The target is NAD(P) transhydrogenase subunit alpha part 1.

Target sequence: MRVAVLKEREVGESRVALVPETVGRLVQKGLTVLVEKGAGLGACFPDLAYEEAGAQVVGDPLALLAEADVVLKVAPPQETEVHLLHPGAVLISFVDPLGRPLLVKDLAKQGVTTFSMEMIPRTSRAQGMDALSSQASLAGYKAVLIAAANLPKFFPMLTTAAGTIPPAKVFIIGAGVAGLQAIATARRLGAVVEAFDIRPQVKEEVQSLGAKFVEVALAESAEAGGGYAREVSEDSKEKSRQLISDHVARADVVITTAQVPGKKAPLLVTEEMVAQMKPGSVIIDLAAAQGGNCAGIEAGHQVVKGGVTLIGSVNLPASMPIHASQMYSKNLFNVLNLLIPDHRLHLDFDDDIIQAACVTHGGEIRSQRVKDALAQELVA

Starting binder: MKYTREEAKAFALFAHLFYFEDEFNGDPKYMIDNFDVEKFLDELLEENGGTYGDSSSVVDFLFRWV

Predicted complex (target, then binder):
């Protein structure tokens, strides 16, 4: 089995699918690993490190792809890359299949067997394959550092001969993987941290990191009857809006992380809420690529409105390519162990991981969610 | 703590409003009327092996369901 790693051509993509350590482990398992010349340079892994790990470094990507049985990438393949994949090749990468269903259609038309790292199910057996979580952790960490660098005051409390400077207040919206890492990082920098999530079950995790959990209690009458469920949901939505408004107004830093795969991000921080923030405050919006959680966010840009700095972050894991690539490579290693258990490719579509993650095979789209997204895209 | 069906229903309607309000011009009545929450709950129960799970279970399934 020949496994190939392409150099990433997406603008701003500095990660690499395999790091030399992972290459060494694959070679020890009896796999042939081909690496495009320069594929690791953006992540600070020189070609020599790949050669020393036992990879063959190939200067011509066409020659590399002609020999590859399995192609590994980080970013979704560009249209030109899709056409270079031979029929019967296996692609494993992020694909964004719900947001880019036309790309999935093109991969199927090319005869590629495609595994989407986004579509790996959230089961105990798949924990080591969860690339979305590994990359989201890096995004949460980096978001806090960007905020601290742009905030014109200290995060920690400082006591000097001239007096005491109170700590910065950080409000984090969303306590998923990115939000939890942001909490931990902001606490490590000495800020007072509060976090909001509509899910009460995340409370213990937030508290264990030393942050105050801001929660919306469902009304007790929700258990009383079906008619009240509608009214409870509307009241809870209004409560969440008011809680967000109050905490945003008091915060020095707001980090928003509310994303829905393949969908527009919910608008949670309104123009009115931004206007109530203190001059010098910073917002980091991790949902910017999907429209943002905050009014006035521009994806990939920093803007200032009313003295508030708004930063629409896109692809923050790529700004940390050493660790992002190391973590992603471990996720891919576990996927490859599933697909190539005995030096031969085994596509067992009765396996729940393979069934969920394989979005194209044999000229067909295999995911109903992707077919539905494609149908909506064609109507629009 | 695992949700009862009524708790899961109330939370699913709230989560749907919270995450998707912008797609429906912020009209809660239209959003609720166009979300078949009973079908959602039946499928969640089947997916989770006879339980509605907790709030994370509901959100995770909602993101896959819509």
């Amino acid at each position: 089995m020949r496994v190939a790693v392409l150099k990433e051509r997406e603008v701003g993509e500095s990660r690499v699918a395999l790091v030399p350590e992972t290459v060494g482990r694959l070679v020890q398992k009896g796999l042939t690993v081909l690496v495009e010349k320069g594929a690791g340079l953006g992540a600070c892994f020189p070609d020599l490190a790949y050669e020393e790990a036992g990879a063959q470094v190939v200067g011509d990507p066409l020659a590399l792809l002609a020999e590859a049985d399995v192609v590994l990438k980080v970013a979704p393949p560009q249209e030109t890359e899709v056409h270079l994949l031979h029929p019967g090749a296996v692609l494993i990468s992020f694909v964004d299949p719900l947001g880019r269903p036309l790309l999935v259609k093109d991969l199927a038309k090319q005869g590629v067997t495609t595994f989407s790292m986004e579509m790996i199910p959230r089961t105990s057996r798949a924990q080591g394959m969860d690339a979305l979580s590994s990359q989201a952790s890096l995004a949460g960490y980096k978001a806090v550092l960007i905020a601290a660098a742009n905030l014109p005051k200290f995060f920690p409390m400082l006591t000097t001969a001239a007096g005491t400077i109170p700590p910065a207040k950080v409000f984090i919206i969303g306590a998923g993987v990115a939000g939890l890492q942001a909490i931990a990082t902001a606490r490590r920098l000495g800020a007072v941290v509060e976090a909001f999530d509509i899910r009460p079950q995340v409370k213990e995790e937030v508290q264990s990191l030393g942050a105050k959990f801001v929660e919306v209690a469902l009304a007790e009458s929700a258990e009383a009857g079906g008619g009240y469920a509608r009214e409870v949901s509307e009241d809870s939505k209004e409560k969440s809006r008011q809680l967000i408004s109050d905490h945003v107004a008091r915060a020095d830093v707001v980090i928003t992380t509310a994303q829905v795969p393949g969908k527009k991000a919910p608008l949670l921080v309104t123009e009115e809420m931004v206007a109530q923030m203190k001059p010098g405050s910073v917002i980091i919006d991790l949902a910017a690529a999907q429209g943002g959680n905050c009014a006035g966010i521009e994806a990939g840009h920093q803007v200032v409105k009313g003295g508030v700095t708004l930063i629409g972050s896109v692809n923050l894991p790529a700004s940390m390519p050493i660790h992002a690539s190391q973590m992603y490579s471990k996720n891919l290693f576990n996927v490859l162990n599933l697909l190539i258990p005995d030096h031969r490719l085994h596509l067992d579509f009765d396996d729940d991981i393979i069934q969920a993650a394989c979005v194209t095979h044999g000229g067909e789209i295999r995911s109903q969610r992707v077919k539905d997204a494609l149908a909506q895209e064609l109507v629009a | 703590m695992k949700y009862t069906r009524e708790e899961a229903k109330a939370f699913a309607l709230f989560a749907h409003l919270f995450y998707f309000e912008d797609e429906f011009n912020g009209d809660p009545k239209y959003m609720i009327d166009n979300f078949d929450v009973e079908k959602f709950l039946d499928e969640l129960l089947e997916e989770n092996g006879g339980t509605y799970g907790d709030s994370s279970s509901v959100v995770d399934f909602l993101f896959r369901w819509v």

The structures and binding effects described here may be plausible, but all are computed rather than measured.

Design 1 makes E6S+V59D in the starting binder, our initial reference. E6 in helix 1 grazes target A222 and G225, while V59 in helix 4 rests against target R199. Predicted effect on binding: sharply downward. No reliable pose emerges, so there are no new contacts to read. Losing valine's nonpolar contact with the arginine may hurt, but E6S could also contribute.

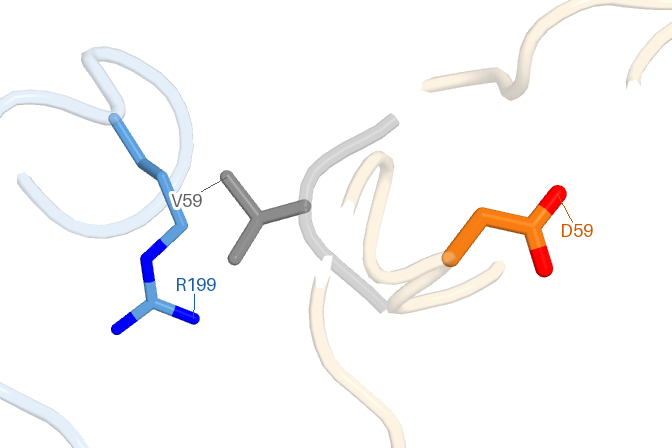
V59D laid onto the reference pose near target R199, with the old side chain gray, the new one orange and target residues blue. Dashes in these pictures mark polar contacts in a single prediction; a bond that most other predictions lack is treated as absent in the text.

Design 2 is Y3K+F18T. The binder's loop residue Y3 skims target P200 and Q201, whereas F18 in helix 1 sits among target F196, I198, K237, S240 and L268. With this pair, the modelled complex appears far less stable than the reference. K3 finds no lasting contact, and T18 reaches only I198. A small, polar threonine probably leaves much of this largely hydrophobic pocket empty.

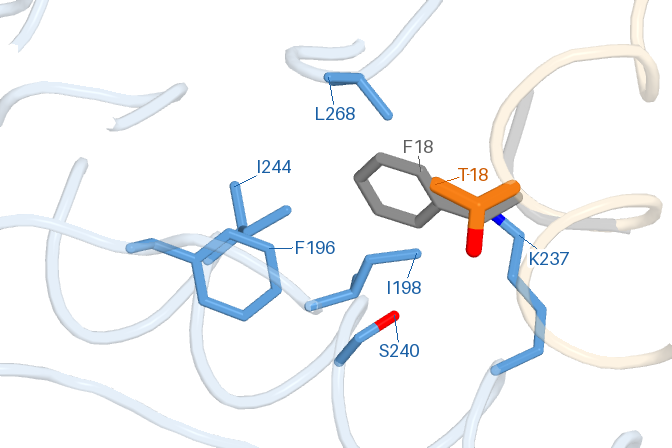
F18T with target F196, I198, K237, S240, I244 and L268.

Design 3 puts K9E+A10I+D22A into helix 1. K9 and A10 both touch target A229, and D22 lies against target L267, hydrogen bonding to its backbone. Swapping these in is predicted to give a stronger binder, which becomes the reference. E9 keeps A229, I10 spreads across target L218, Y228, A229 and V232, and A22 meets target K264. Extra nonpolar contact is a plausible reason, though the three contributions cannot be separated.

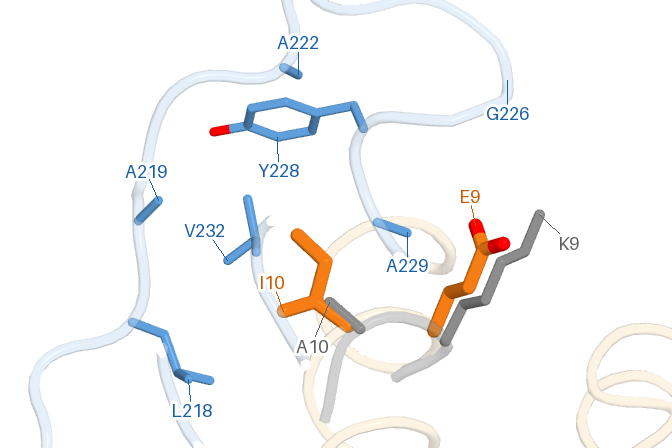
A10I and K9E with nearby target residues, including L218, Y228, A229 and V232.

Design 4 is I10Y+F11V. I10 covers the patch just described, and its helix neighbor F11 contacts target I198, R199 and L218. The direction of predicted binding: downward. Y10 retains L218 and V232 and hydrogen bonds with target S233 and S236, but V11 has no consistent partner. Valine is probably too short to replace the ring, and the new hydrogen bonds apparently do not compensate.

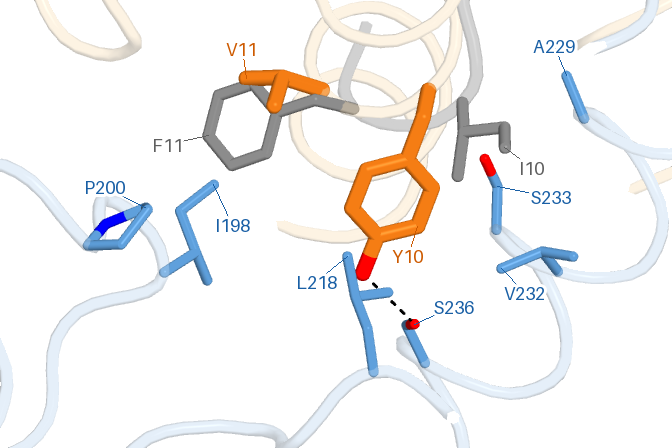
I10Y and F11V amid target I198, L218, V232, S233 and S236.

Design 5 combines F18N+F63Y. F18 occupies the pocket around target F196, I198 and L268, and F63 in helix 4 leans on target V260. Carrying both, the complex is predicted to be much less stable, and the binder cannot be placed with confidence. I suspect F18N, since it again puts a small polar group in the pocket, but the tyrosine's effect is unknown.

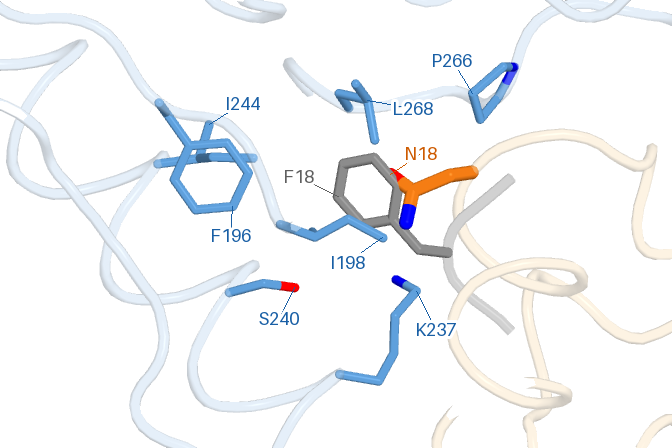
F18N overlaid on the reference pose, with target F196, I198, K237, S240 and L268.

Design 6 makes P28D+I32L in helix 2. P28 has no regular target contact, while I32 lies against target R230 and E234. The exchange is expected to strengthen binding, and this becomes the reference. D28 forms a salt bridge with target K237, L32 keeps both partners, and binder E23 gains contact with target K264. Either the charge pairing or a better fit of leucine could explain the gain.

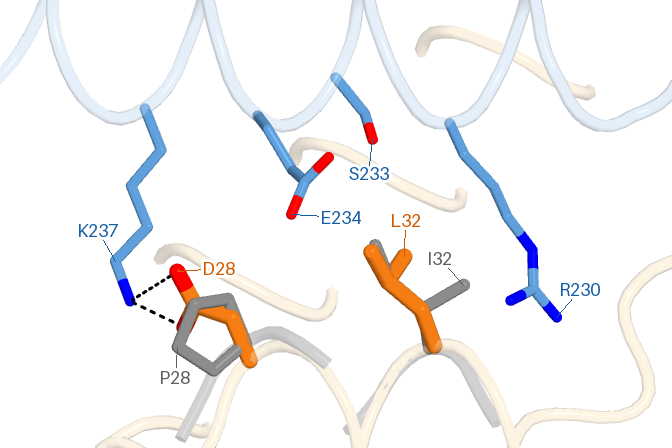
I32L and P28D with target R230, S233, E234 and K237.

Design 7 is I10A+S55A. In this reference, I10 touches target A229 and V232, and S55 in helix 4 touches target R199 and P200. Predicted change in binding: essentially none, so the reference stays. Both alanines keep those partners, and binder S56 gains a hydrogen bond to target Q201. Isoleucine's bulk seems dispensable here, which cautions against crediting it alone for design 3.

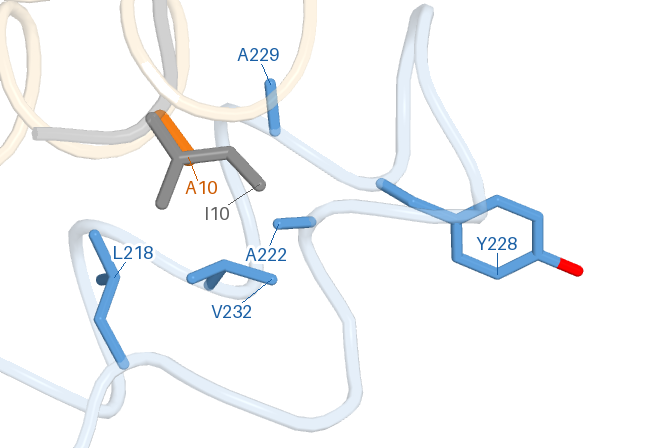
I10A beside target L218, A222, Y228, A229 and V232.

Design 8 pairs I10S+L32I, changing the residues that meet target A229 and V232, and R230 and E234, respectively. The computed complex looks far less stable than the reference. The binder shifts, S10 only brushes its partners, I32 loses E234, and the salt bridge from binder E21 to target K237 disappears. Since alanine is tolerated at position 10, serine's polarity may suit that nonpolar patch poorly, although L32I could share the blame.

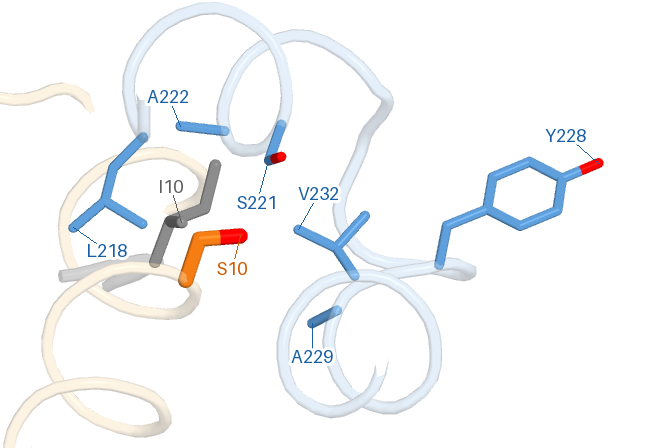
I10S with target L218, Y228, A229 and V232.

Design 9 is E23A+D33R+S56T. E23 in helix 1 contacts target K263 and K264, hydrogen bonding to the latter's backbone. D33 in helix 2 forms a salt bridge with target R230, and S56 in helix 4 skims target R199 and Q201. These swaps leave a weaker predicted binder. A23 touches target L267 instead, R33 hardly reaches R230, and T56 remains peripheral. The lost hydrogen bond and salt bridge probably outweigh new contacts elsewhere, with target S233 and R241.

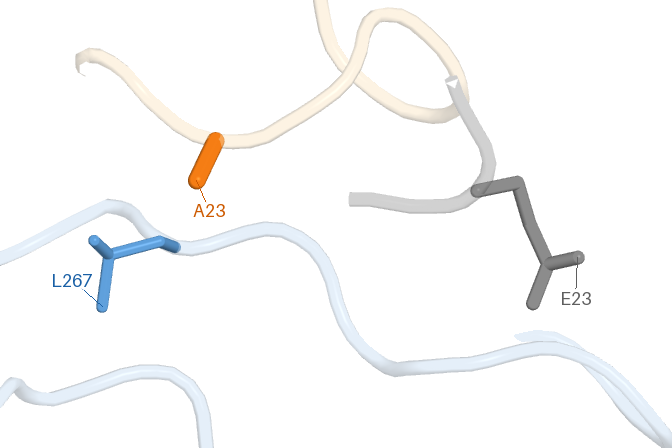
E23A near target L267, with the old binder laid onto the new pose.

Design 10 introduces E7H+E9Y+S56W. In helix 1, E7 lightly touches target E220 and E9 rests on target A229, while S56 sits at the edge of target R199 and Q201. Direction for computed binding: steeply downward. There is no trustworthy pose, so contacts cannot explain the drop. Crowding by the rings and loss of negative charge are both possibilities.

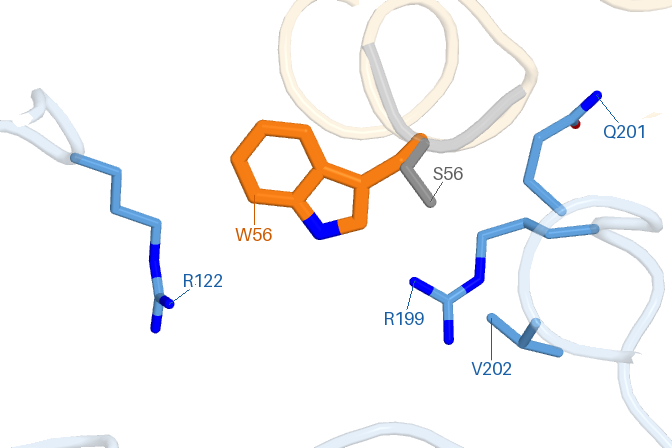
S56W placed on the reference pose, with target R122, R199, Q201 and V202.

Design 11 makes F14E+L17E in helix 1. F14 nestles among target I198, V216, L218, S233, S236, K237 and S240, and L17 lies along target S233, E234 and K237. Carrying both glutamates, the modelled complex appears much less stable. E14 keeps only S233 and S236, hydrogen bonding to the latter, and E17 forms a salt bridge with K237. These polar gains probably cannot repay the lost hydrophobic packing and the cost of stripping water from the charges.

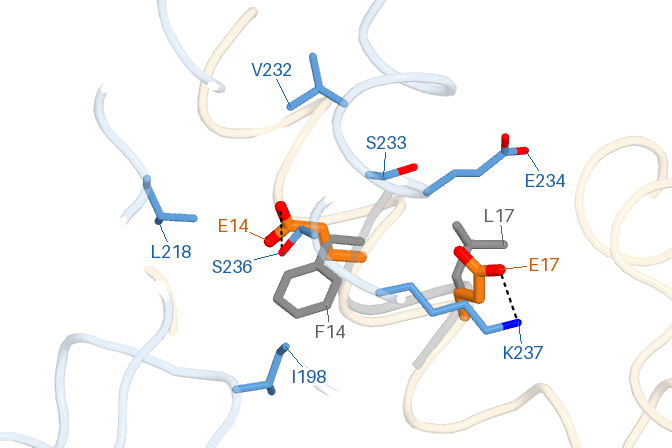
F14E and L17E among target I198, L218, S233, E234, S236 and K237.

Design 12 is E6S+E9Q+A22K, all in helix 1. E6 grazes target A222, E9 contacts target A229, and A22 sits against target K264. Making these swaps is predicted to weaken binding greatly. S6 and K22 hold no steady contact, Q9 scarcely meets A229, and binder E23 no longer packs against K264. Lysine may be unwelcome beside the target's own lysines, though it is not tested alone.

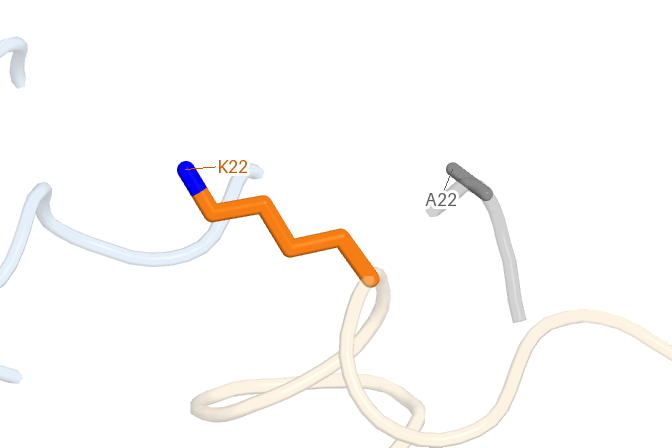
A22K with the old binder laid onto the new pose and no target residue close enough to draw.

Design 13 combines E21D+A22D+L32I. E21 in helix 1 pairs with target K237 and touches target P266, A22 meets target K264, and L32 spans target R230 and E234. Predicted effect on binding: strongly downward. The pose moves, D21 keeps the salt bridge but loses P266, D22 disengages, and I32 just brushes R230. Binder F14 also loses target V216 and S240, suggesting that small changes at the rim can unseat the core.

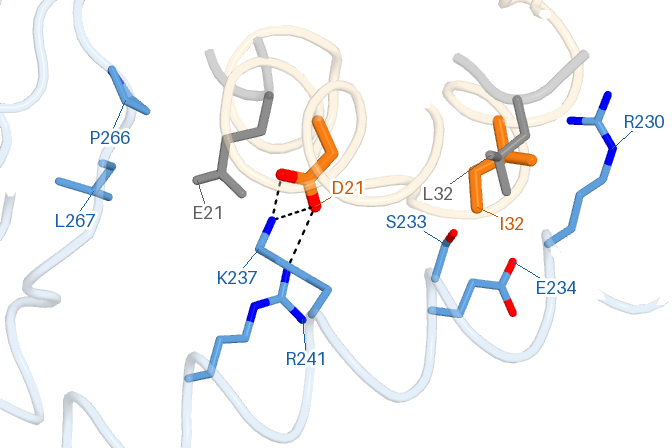
E21D and L32I with target R230, E234, K237 and P266.

Design 14 is E6D+F11E+Y19F, again in helix 1. E6 skims target A222, F11 covers target I198, R199 and L218, and Y19 lies on target I198 and V260. With these mutations, the computed complex appears far less stable. D6 stays marginal and F19 adds target A258 to the old contacts, but E11 only grazes I198, R199 and P200. Losing the F11 ring is the likeliest cause, consistent with design 4.

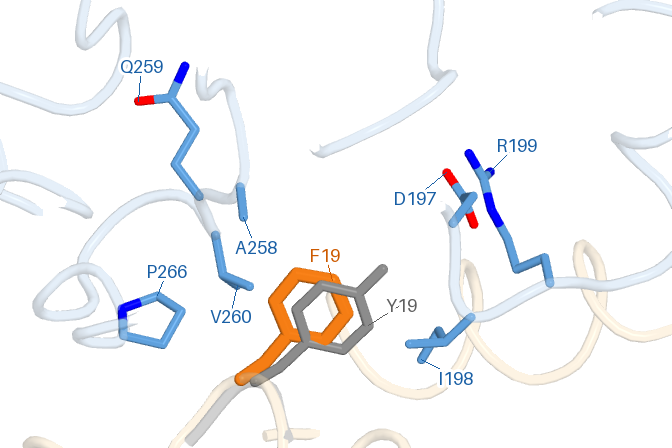
Y19F with surrounding target residues, including I198, A258 and V260.

Design 15 makes A22D+E23L, where helix 1 meets the target loop bearing K263 and K264. A22 touches K264, and E23 engages both lysines. Swapping in this pair is expected to give a weaker binder. Both new residues merely brush target L267, and binder F20 and V66 lose their contacts with K263. The hold on this loop seems to loosen, and an acid at position 22 apparently cannot stand in for E23.

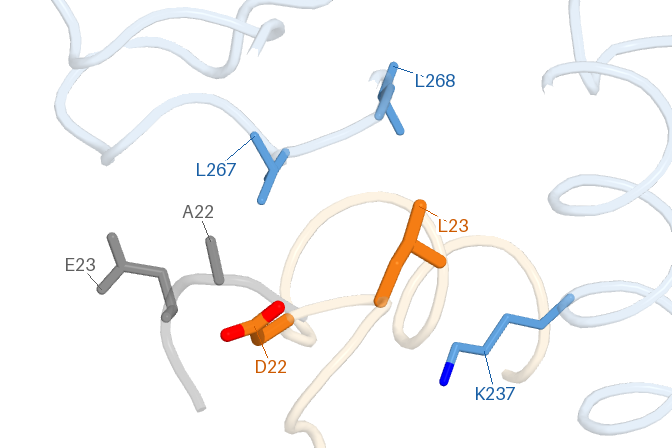
E23L and A22D with target K237, L267 and L268, the old binder laid onto the new pose.

Design 16 is D28R+R64A. D28 forms its salt bridge with target K237, and R64 in helix 4 lies against target R369. Net change in predicted binding: about none, and the reference stays. R28 still touches K237 despite their like charges, and A64 keeps R369. The salt bridge therefore looks dispensable, unless R64A offsets its loss by easing repulsion between arginines.

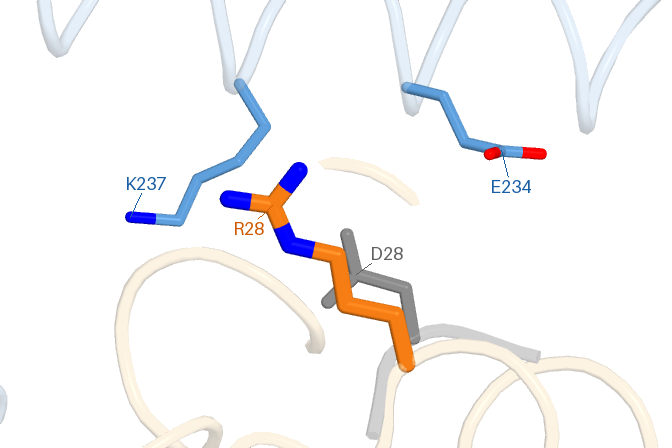
D28R beside target E234 and K237.

The best overall is design 6, which carries K9E+A10I+D22A+P28D+I32L. It has a confidently modelled interface and is predicted to bind better than the start.

Final binder: MKYTREEAEIFALFAHLFYFEAEFNGDDKYMLDNFDVEKFLDELLEENGGTYGDSSSVVDFLFRWV

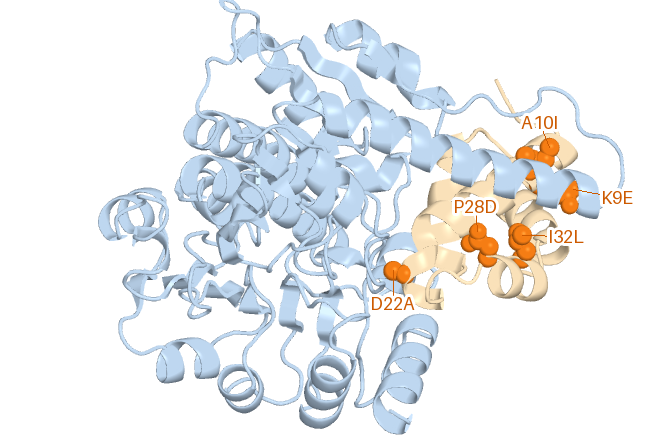
The whole final complex, with the target pale blue, the binder pale orange and side chains that differ from the start as orange spheres.

For this target, the predictions favor a hydrophobic face on binder helix 1, with aromatic F11, F14 and F18 gathered around target I198 and L17 alongside. Every design that shrinks these residues or makes them polar fares worse, even when new polar bonds form. Binder Y19, F20 and F63 extend the aromatic surface over target V260. Position 10 seems to prefer a nonpolar side chain, either alanine or isoleucine.

Around that core, the predictions favor binder E21, E23 and D33 facing target K237, the K263 and K264 loop, and R230, respectively, along with a small alanine at 22 and leucine at 32. Binder positions 28, 55 and 64 look more forgiving. The changes to avoid are charges in the hydrophobic face or at position 22, and removal of the acids at 23 and 33. Because every design changes several residues together, these preferences for individual positions remain inferences.